A surface that mixes methionine and valine side chains with charged and polar groups poses a chemical problem: a binder must cover nonpolar patches while accommodating neighbours that otherwise interact with water. The strands and loops of the copper chaperone PCu(A)C from Sphingomonadales presented such a site to a helical, 91-residue minibinder.

Target sequence: MRWTPLFLGLALLAGCDSATEQPTAEPIEGMDAKAGITVSDARLVLPVVDGRPGAIYLTLANTSDKETELAAIYLDGADRVELHESKMDNGVMTMETVDGIAIPAGQTVALEQGGLHAMVFGIDPADESATREITLTFADGDKTSLDAKVERVGEAAN

Starting binder sequence: SWQERLKALLKMVRKTVKKEFSPEDEKEVLKYVKEIEEASKGSDKEAILKTAIILIKMAVFIFKKAGGNPEVSKLLDFMQLMINILHYLLQ

Folding the sequences together gives this model.
């Protein structure tokens, strides 16, 4: 007779499946990870017009009890990456560089279309990679690296 | 809403091409603008896709005609951001 009294513990572990409900980009765990920060849904959108910047979108969840700040994103081969915020006020669109993106304790901040985002200058629009590695630098100097899904406008999700 | 952002972008397009383009090239851009306005009346994925296709065509035309002009380069960056919004909505 097999004894499975710990199976209730496994069921409780499976009850943590709500923590795995994001079927998006895999979080980096155990390597280059910043404690208390989870990065998900990272995407690099290639430009459609030659010579224009690409865009990085991602979600940052701060599960720690300390505020942190995203200070920079790095992509190998790019000329530079800038953090930006687009806004619309009284029917006027603006786009401004920001020095950093605060992630308050226990909160989630999204870099998303129409809001906060990163602009990637000097990117190859013909890049055939499925993913590109990006490195996030936080204001305390900590770094985390992850793969961003490369997206090309006009392609069905593959 | 993406239509509100698009309306703001099209206002920028009209202003920039009036200032920076020849009357003939401005006329061509305004044809794209009218097509985008018509396509963007719907909110389903077909309307979003059609809007995105026309917006890309307009951006390519603008780039070919005056991509080296700093005011046009700024406009192209705003157009790219709008294209990315529409791309996201189609996912």
């Amino acid at each position: 007779m097999r004894w499975t009294p710990l199976f209730l513990g496994l069921a409780l572990l499976a009850g943590c499946d709500s923590a795995t409900e994001q079927p998006t980009a895999e979080p980096i765990e155990g390597m280059d990870a910043k404690a208390g920060i989870t990065v998900s849904d990272a995407r690099l959108v290639l430009p459609v017009v030659d010579g224009r910047p690409g865009a990085i979108y991602l979600t940052l969840a701060n599960t720690s009890d300390k505020e942190t700040e995203l200070a920079a994103i790095y992509l190998d081969g790019a000329d530079r990456v800038e953090l930006h915020e687009s806004k619309m006020d009284n029917g006027v669109m603006t786009m401004e560089t920001v020095d950093g993106i605060a992630i308050p304790a226990g909160q989630t901040v999204a870099l998303e279309q129409g809001g906060l985002h990163a602009m990637v200058f000097g990117i190859d629009p013909a890049d055939e990679s499925a993913t590109r590695e990006i490195t996030l630098t936080f204001a305390d100097g900590d770094k985390t690296s992850l793969d961003a899904k490369v997206e090309r406008v006009g392609e069905a999700a593959n | 809403s993406w239509q509100e952002r698009l309306k703001a972008l099209l206002k920028m397009v009209r202003k920039t091409v009036k200032k920076e383009f020849s009357p003939e090239d401005e006329k061509e851009v305004l044809k794209y603008v009218k097509e985008i306005e018509e396509a963007s009346k719907g909110s389903d994925k077909e309307a979003i896709l059609k809007t995105a296709i026309i917006l890309i065509k307009m951006a390519v035309f603008i780039f070919k005609k005056a991509g080296g002009n700093p005011e046009v380069s700024k406009l192209l960056d705003f157009m790219q951001l709008m294209i990315n919004i529409l791309h996201y909505l189609l996912q």

All structures and binding effects described here were computed, not measured. Each trial changed the template, meaning the best design up to that point.

## Trial 1: p.Asn84Met

Predicted binding by the p.Asn84Met variant trailed that of the template. On binder helix 4, Asn84 had hydrogen-bonded to target Tyr57; methionine instead touched target Val45, Gln113 and Val153. Among other shifts, binder Gln80 lost its hydrogen bond to the target Val48 backbone. The new packing apparently could not replace these polar interactions.

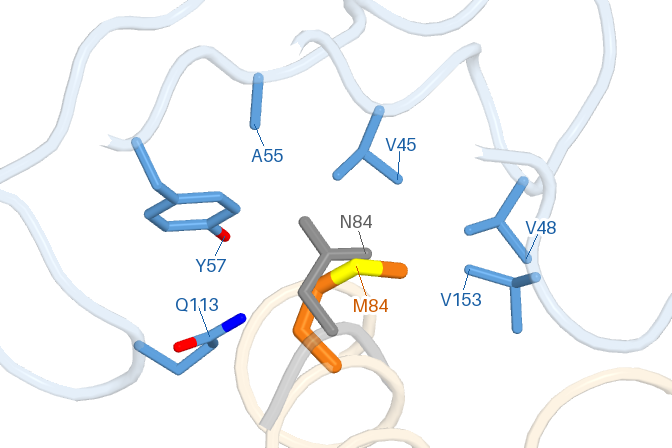
The p.Asn84Met change, with the old side chain gray, the new one orange, and target residues including Val45, Tyr57 and Gln113 blue. In every panel, a dashed line is a polar contact in that particular model; the text goes by what most predictions agree on, which may be fewer bonds.

## Trial 2: p.Leu81Lys

Versus the template, p.Leu81Lys was predicted to be a far weaker binder. Leu81, on binder helix 4, had rested against target Met95 and His117. The variant could not be placed reliably, so its contacts were unknown, but burying a positive charge there was a plausible cost.

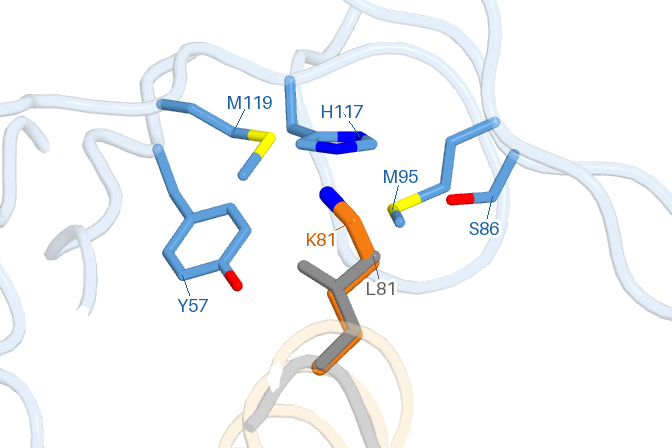
The p.Leu81Lys change with target Met95, His117 and Met119.

## Trial 3: p.Asp77Val

The computed affinity of p.Asp77Val came out even with the template's. Valine on binder helix 4 gave up a salt bridge to target Arg52, kept contact with Pro53 and reached Met95 and Met119. This packing, and a new hydrogen bond from binder Ser73 to target Arg52, may have compensated. The change was not kept.

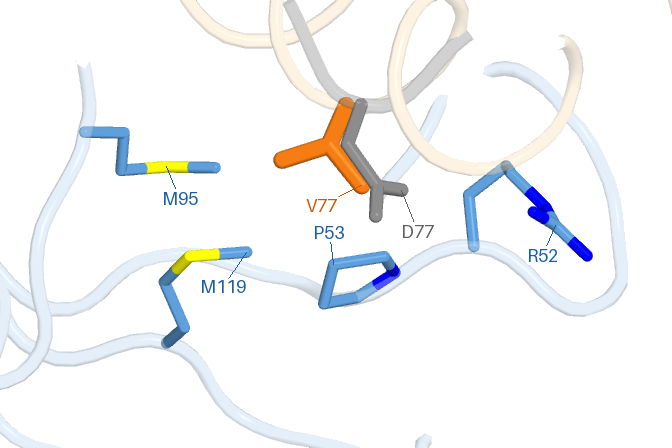
The p.Asp77Val change with target Arg52, Pro53, Met95 and Met119.

## Trial 4: p.Ala8Asn

Modelled binding by p.Ala8Asn fell far short of the template's. Ala8, on binder helix 1, had lain against target Met93. Asparagine also reached target Met88 and hydrogen-bonded to the Gly91 backbone. These added contacts did not explain the loss; crowding or desolvation of the larger, polar group may have.

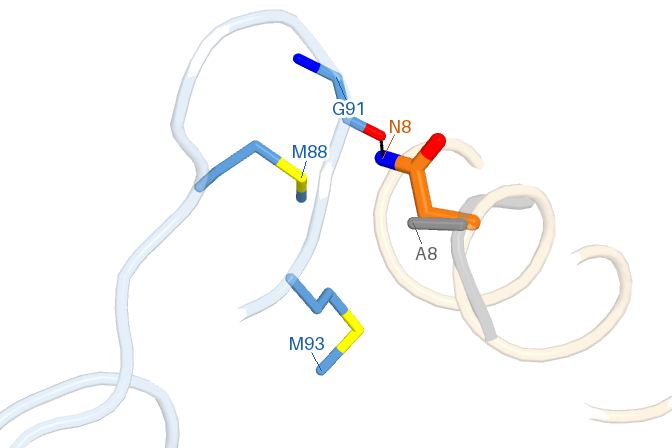
The p.Ala8Asn change with target Met88, Gly91 and Met93.

## Trial 5: p.Ile85Met

The p.Ile85Met variant was predicted to be the stronger binder and became the template. On binder helix 4, isoleucine had touched target Gln113 and Gly114, whereas methionine touched only Gln113. Binder Asn84 gained contact with target Val45, suggesting that the flexible, unbranched side chain let the helix settle better.

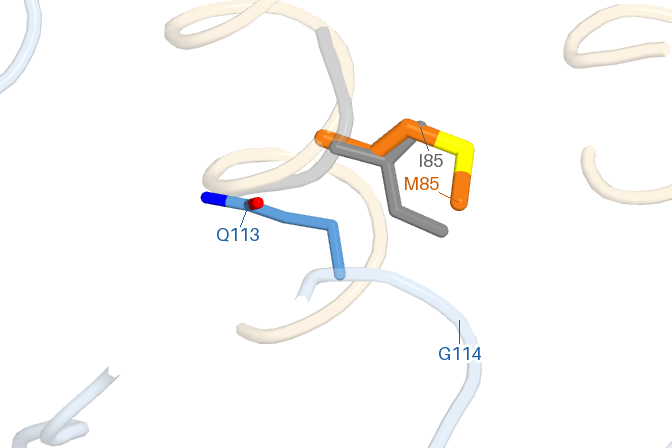
The p.Ile85Met change with target Gln113 and Gly114.

## Trial 6: p.Leu9Phe

The computed affinity of p.Leu9Phe came out behind the template's. Leu9, on binder helix 1, had packed against target Met93, which phenylalanine only grazed. The rigid ring probably fitted less well, despite contacts gained elsewhere with target Ala157 and Arg52.

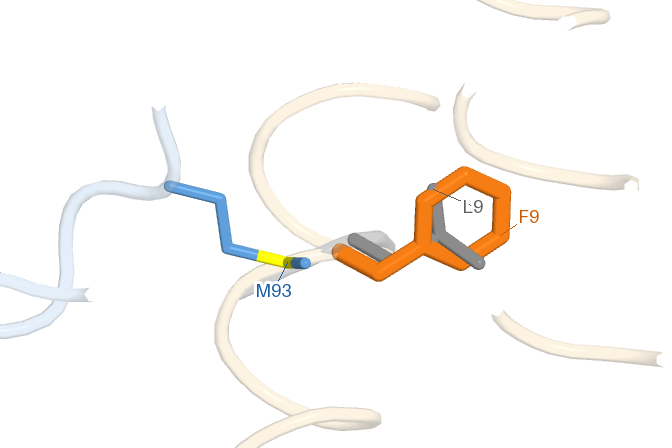
The p.Leu9Phe change with target Met93.

## Trial 7: p.Ala59Val

Predicted binding by p.Ala59Val surpassed that of the template, and the change was carried forward. From binder helix 3, alanine had scarcely reached Val49 in a target loop; valine met it, plausibly filling a nonpolar gap. Binder Phe63 and Ser73 also gained interactions with target Arg52.

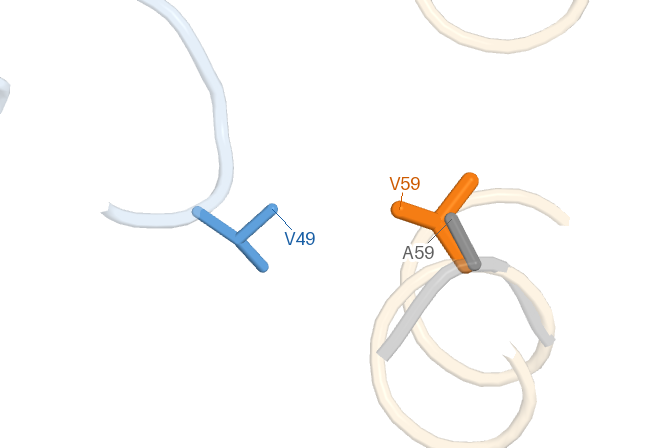
The p.Ala59Val change with target Val49.

## Trial 8: p.Glu4Lys

Versus the template, p.Glu4Lys was predicted to be an equally good binder and was not kept. On binder helix 1, lysine lay against target Met88, which glutamate had only brushed. Neither closer contact nor charge reversal seemed to matter.

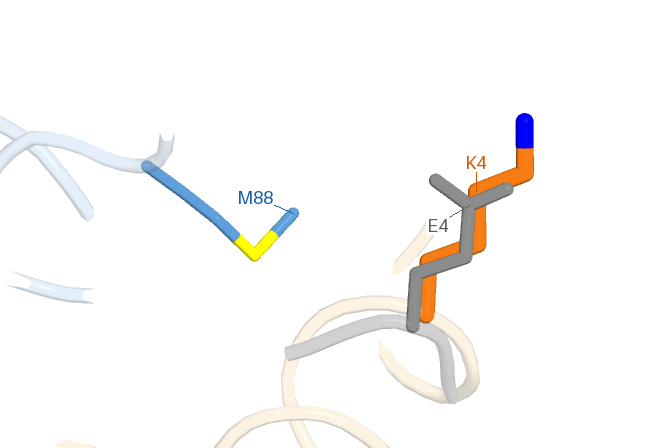
The p.Glu4Lys change with target Met88.

## Trial 9: p.Tyr88Phe

The modelled affinity of p.Tyr88Phe came out level with the template's. On binder helix 4, phenylalanine retained tyrosine's contact with target Gln113 and added Arg43, Val45 and Tyr57. The hydroxyl appeared dispensable, but wider packing brought no evident benefit, and tyrosine stayed.

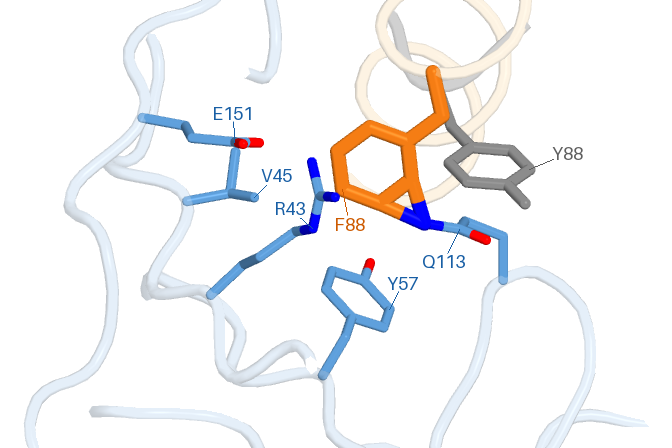
The p.Tyr88Phe change with target Arg43, Val45, Tyr57 and Gln113.

## Trial 10: p.Leu81Ser

Predicted binding by p.Leu81Ser resembled that of the template, which was retained. Leucine's packing against target Met95 and His117 gave way to marginal contact with Met95 and Gly114, while binder Asp77 reached target Met95. Tolerance of a small polar residue suggested that lysine had suffered from its charge or length, rather than from leucine's absence.

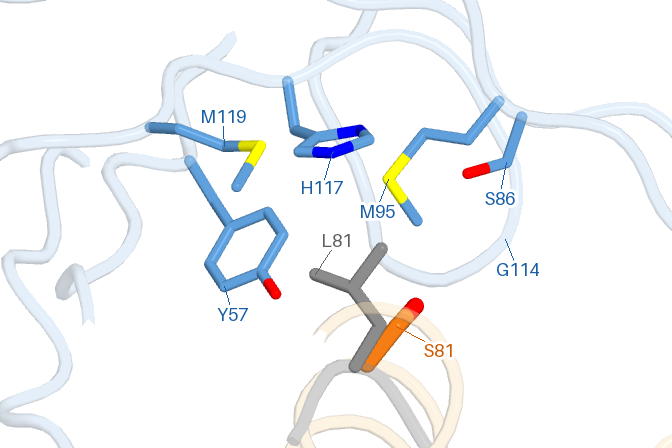
The p.Leu81Ser change with target Met95, Gly114 and His117.

## Trial 11: p.Asp77Trp

The p.Asp77Trp variant was expected to bind about as well as the template and was not adopted. Tryptophan lost the salt bridge to target Arg52 but spread over Pro53, Gly54, Ala55, Met95, His117 and Met119, hydrogen-bonding to His117. Binder Gln80 and Leu81 each lost packing, so gains and losses may have cancelled.

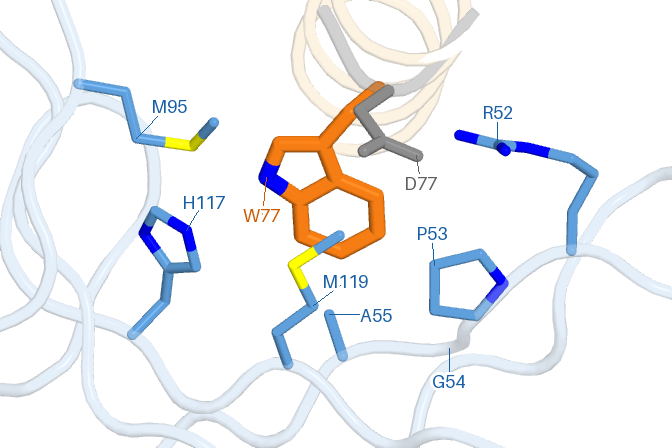
The p.Asp77Trp change with target Arg52, Pro53, Met95 and His117.

## Trial 12: p.Leu81Ile

Set against the template, the computed affinity of p.Leu81Ile came out even. Isoleucine kept contact with target Met95 but not His117, and binder Leu9, Val59 and Gln80 lost some packing. As with serine, leucine's exact shape seemed unnecessary. The template was unchanged.

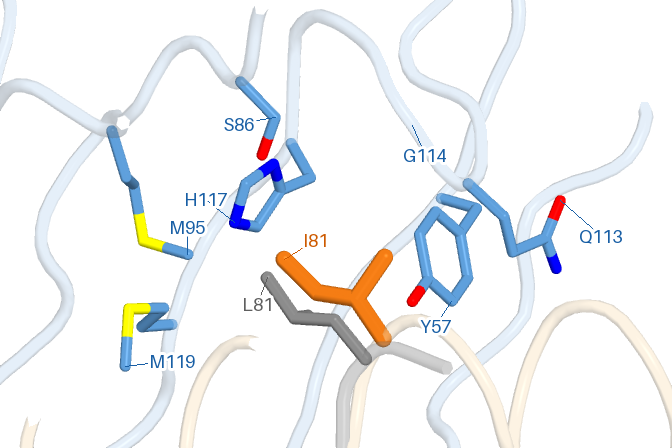
The p.Leu81Ile change with target Met95, His117 and Met119.

## Trial 13: p.Asp77Ser

Modelled binding by p.Asp77Ser resembled the template's, and aspartate stayed. Serine replaced the salt bridge to target Arg52 with a hydrogen bond and lost contact with Met119. Together with valine and tryptophan, it indicated that this binder position did not require a negative charge.

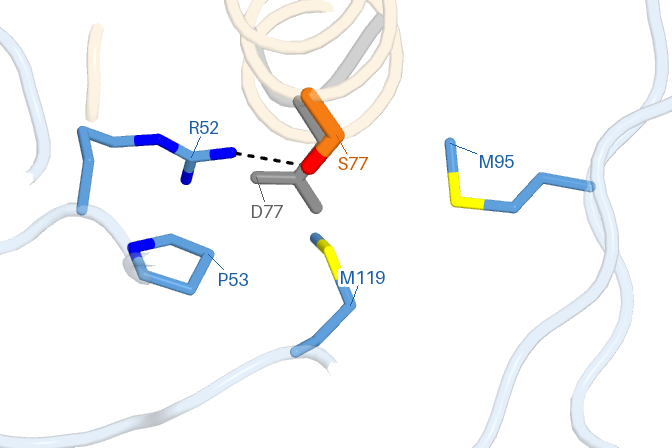
The p.Asp77Ser change with target Arg52 and Met119.

## Trial 14: p.Glu4Asp

Versus the template, p.Glu4Asp was predicted to be a comparable binder and was not kept. Like glutamate, the shorter acid only skimmed target Met88, consistent with a peripheral position that contributed little.

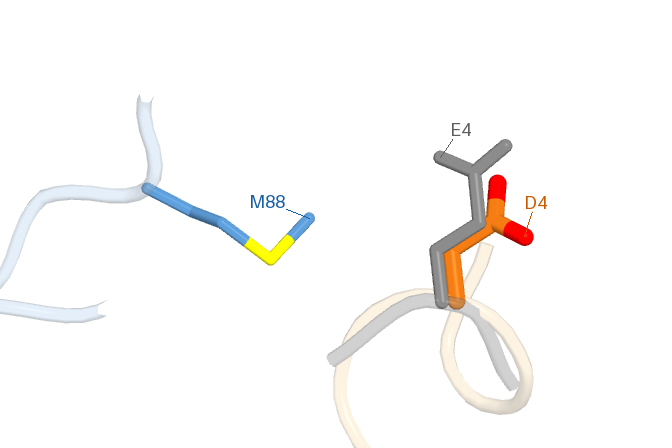
The p.Glu4Asp change with target Met88.

## Trial 15: p.Phe63His

The computed affinity of p.Phe63His came out ahead, making this variant the template. On binder helix 3, histidine kept phenylalanine's contact with target Val49 but not Arg52, and binder Ser73 lost its hydrogen bonds to that arginine. The contacts did not explain the gain, although a smaller, more polar ring may have suited a target loop bearing Asp50 and Arg52.

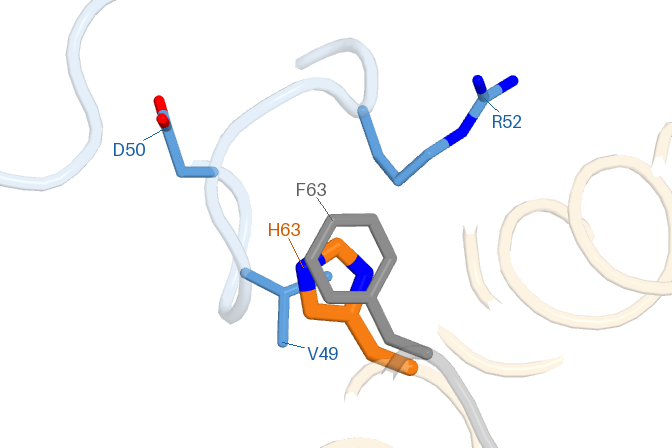
The p.Phe63His change with target Val49, Asp50 and Arg52.

## Trial 16: p.Leu76Met

Predicted binding by p.Leu76Met resembled that of the template. On binder helix 4, both side chains leaned against target Arg52, presumably offering it similar nonpolar surfaces. Leucine was retained.

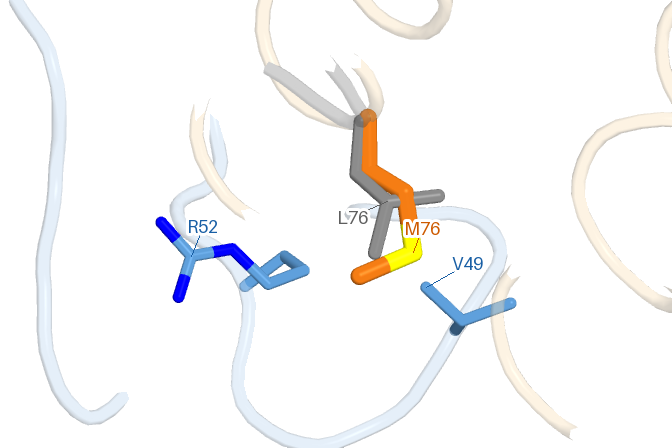
The p.Leu76Met change with target Val49 and Arg52.

## Trial 17: p.Tyr88His

The p.Tyr88His variant was expected to bind about as well as the template. Histidine preserved the contact with target Gln113 and added a hydrogen bond to Arg43, which perhaps merely replaced one to water. The change was not adopted.

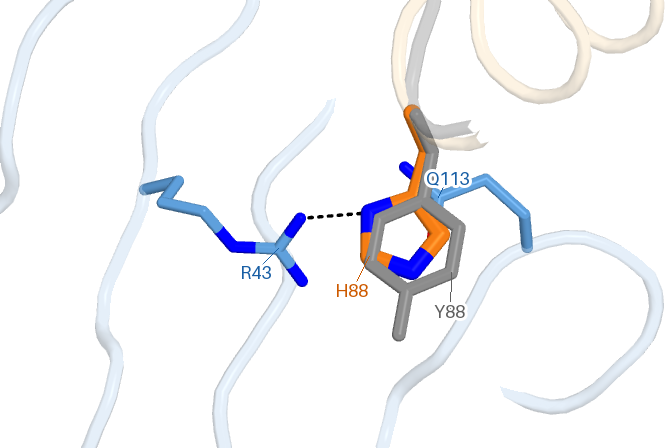
The p.Tyr88His change with target Arg43 and Gln113.

## Final design and site preferences

The best design carried p.Ala59Val/p.Phe63His/p.Ile85Met. It was predicted to bind far better than the starting design, with a confidently modelled interface.

Final binder sequence: SWQERLKALLKMVRKTVKKEFSPEDEKEVLKYVKEIEEASKGSDKEAILKTAIILIKMVVFIHKKAGGNPEVSKLLDFMQLMINMLHYLLQ

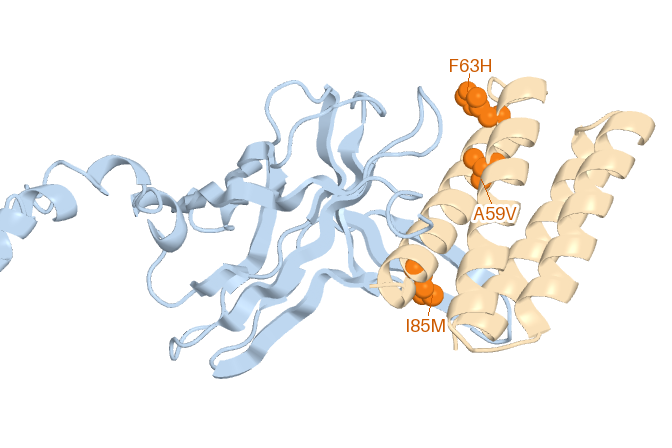
The final complex, with the target pale blue, the binder pale orange and the side chains that differ from the start as orange spheres.

Binder helix 4 carried most of the modelled interface. Its Gln80, Asn84 and His87 hydrogen-bonded to the target's Val48 backbone, Tyr57 and Glu151, respectively. Binder Phe78 covered target Met93 to Met95, and binder Ile83 met target Val48 and Val153. From helix 1, binder Arg5 hydrogen-bonded to the target Gly114 backbone. Of these positions only 84 was varied, and the predictions favored its polar amide over methionine.

Elsewhere on the binder, the predictions favored valine at 59 and histidine at 63 against target Val49, flexible methionine at 85 beside target Gln113, and small alanine at 8 with aliphatic leucine at 9 near target Met93. Binder positions 4, 76, 77 and 88 accepted every replacement tried without clear gain, and 81 accepted uncharged serine and isoleucine. The predictions weighed most heavily against lysine at 81 and asparagine at 8, and also against phenylalanine at 9. They favored side chains matched to the local shape and polarity, whereas additional contacts alone were an unreliable guide.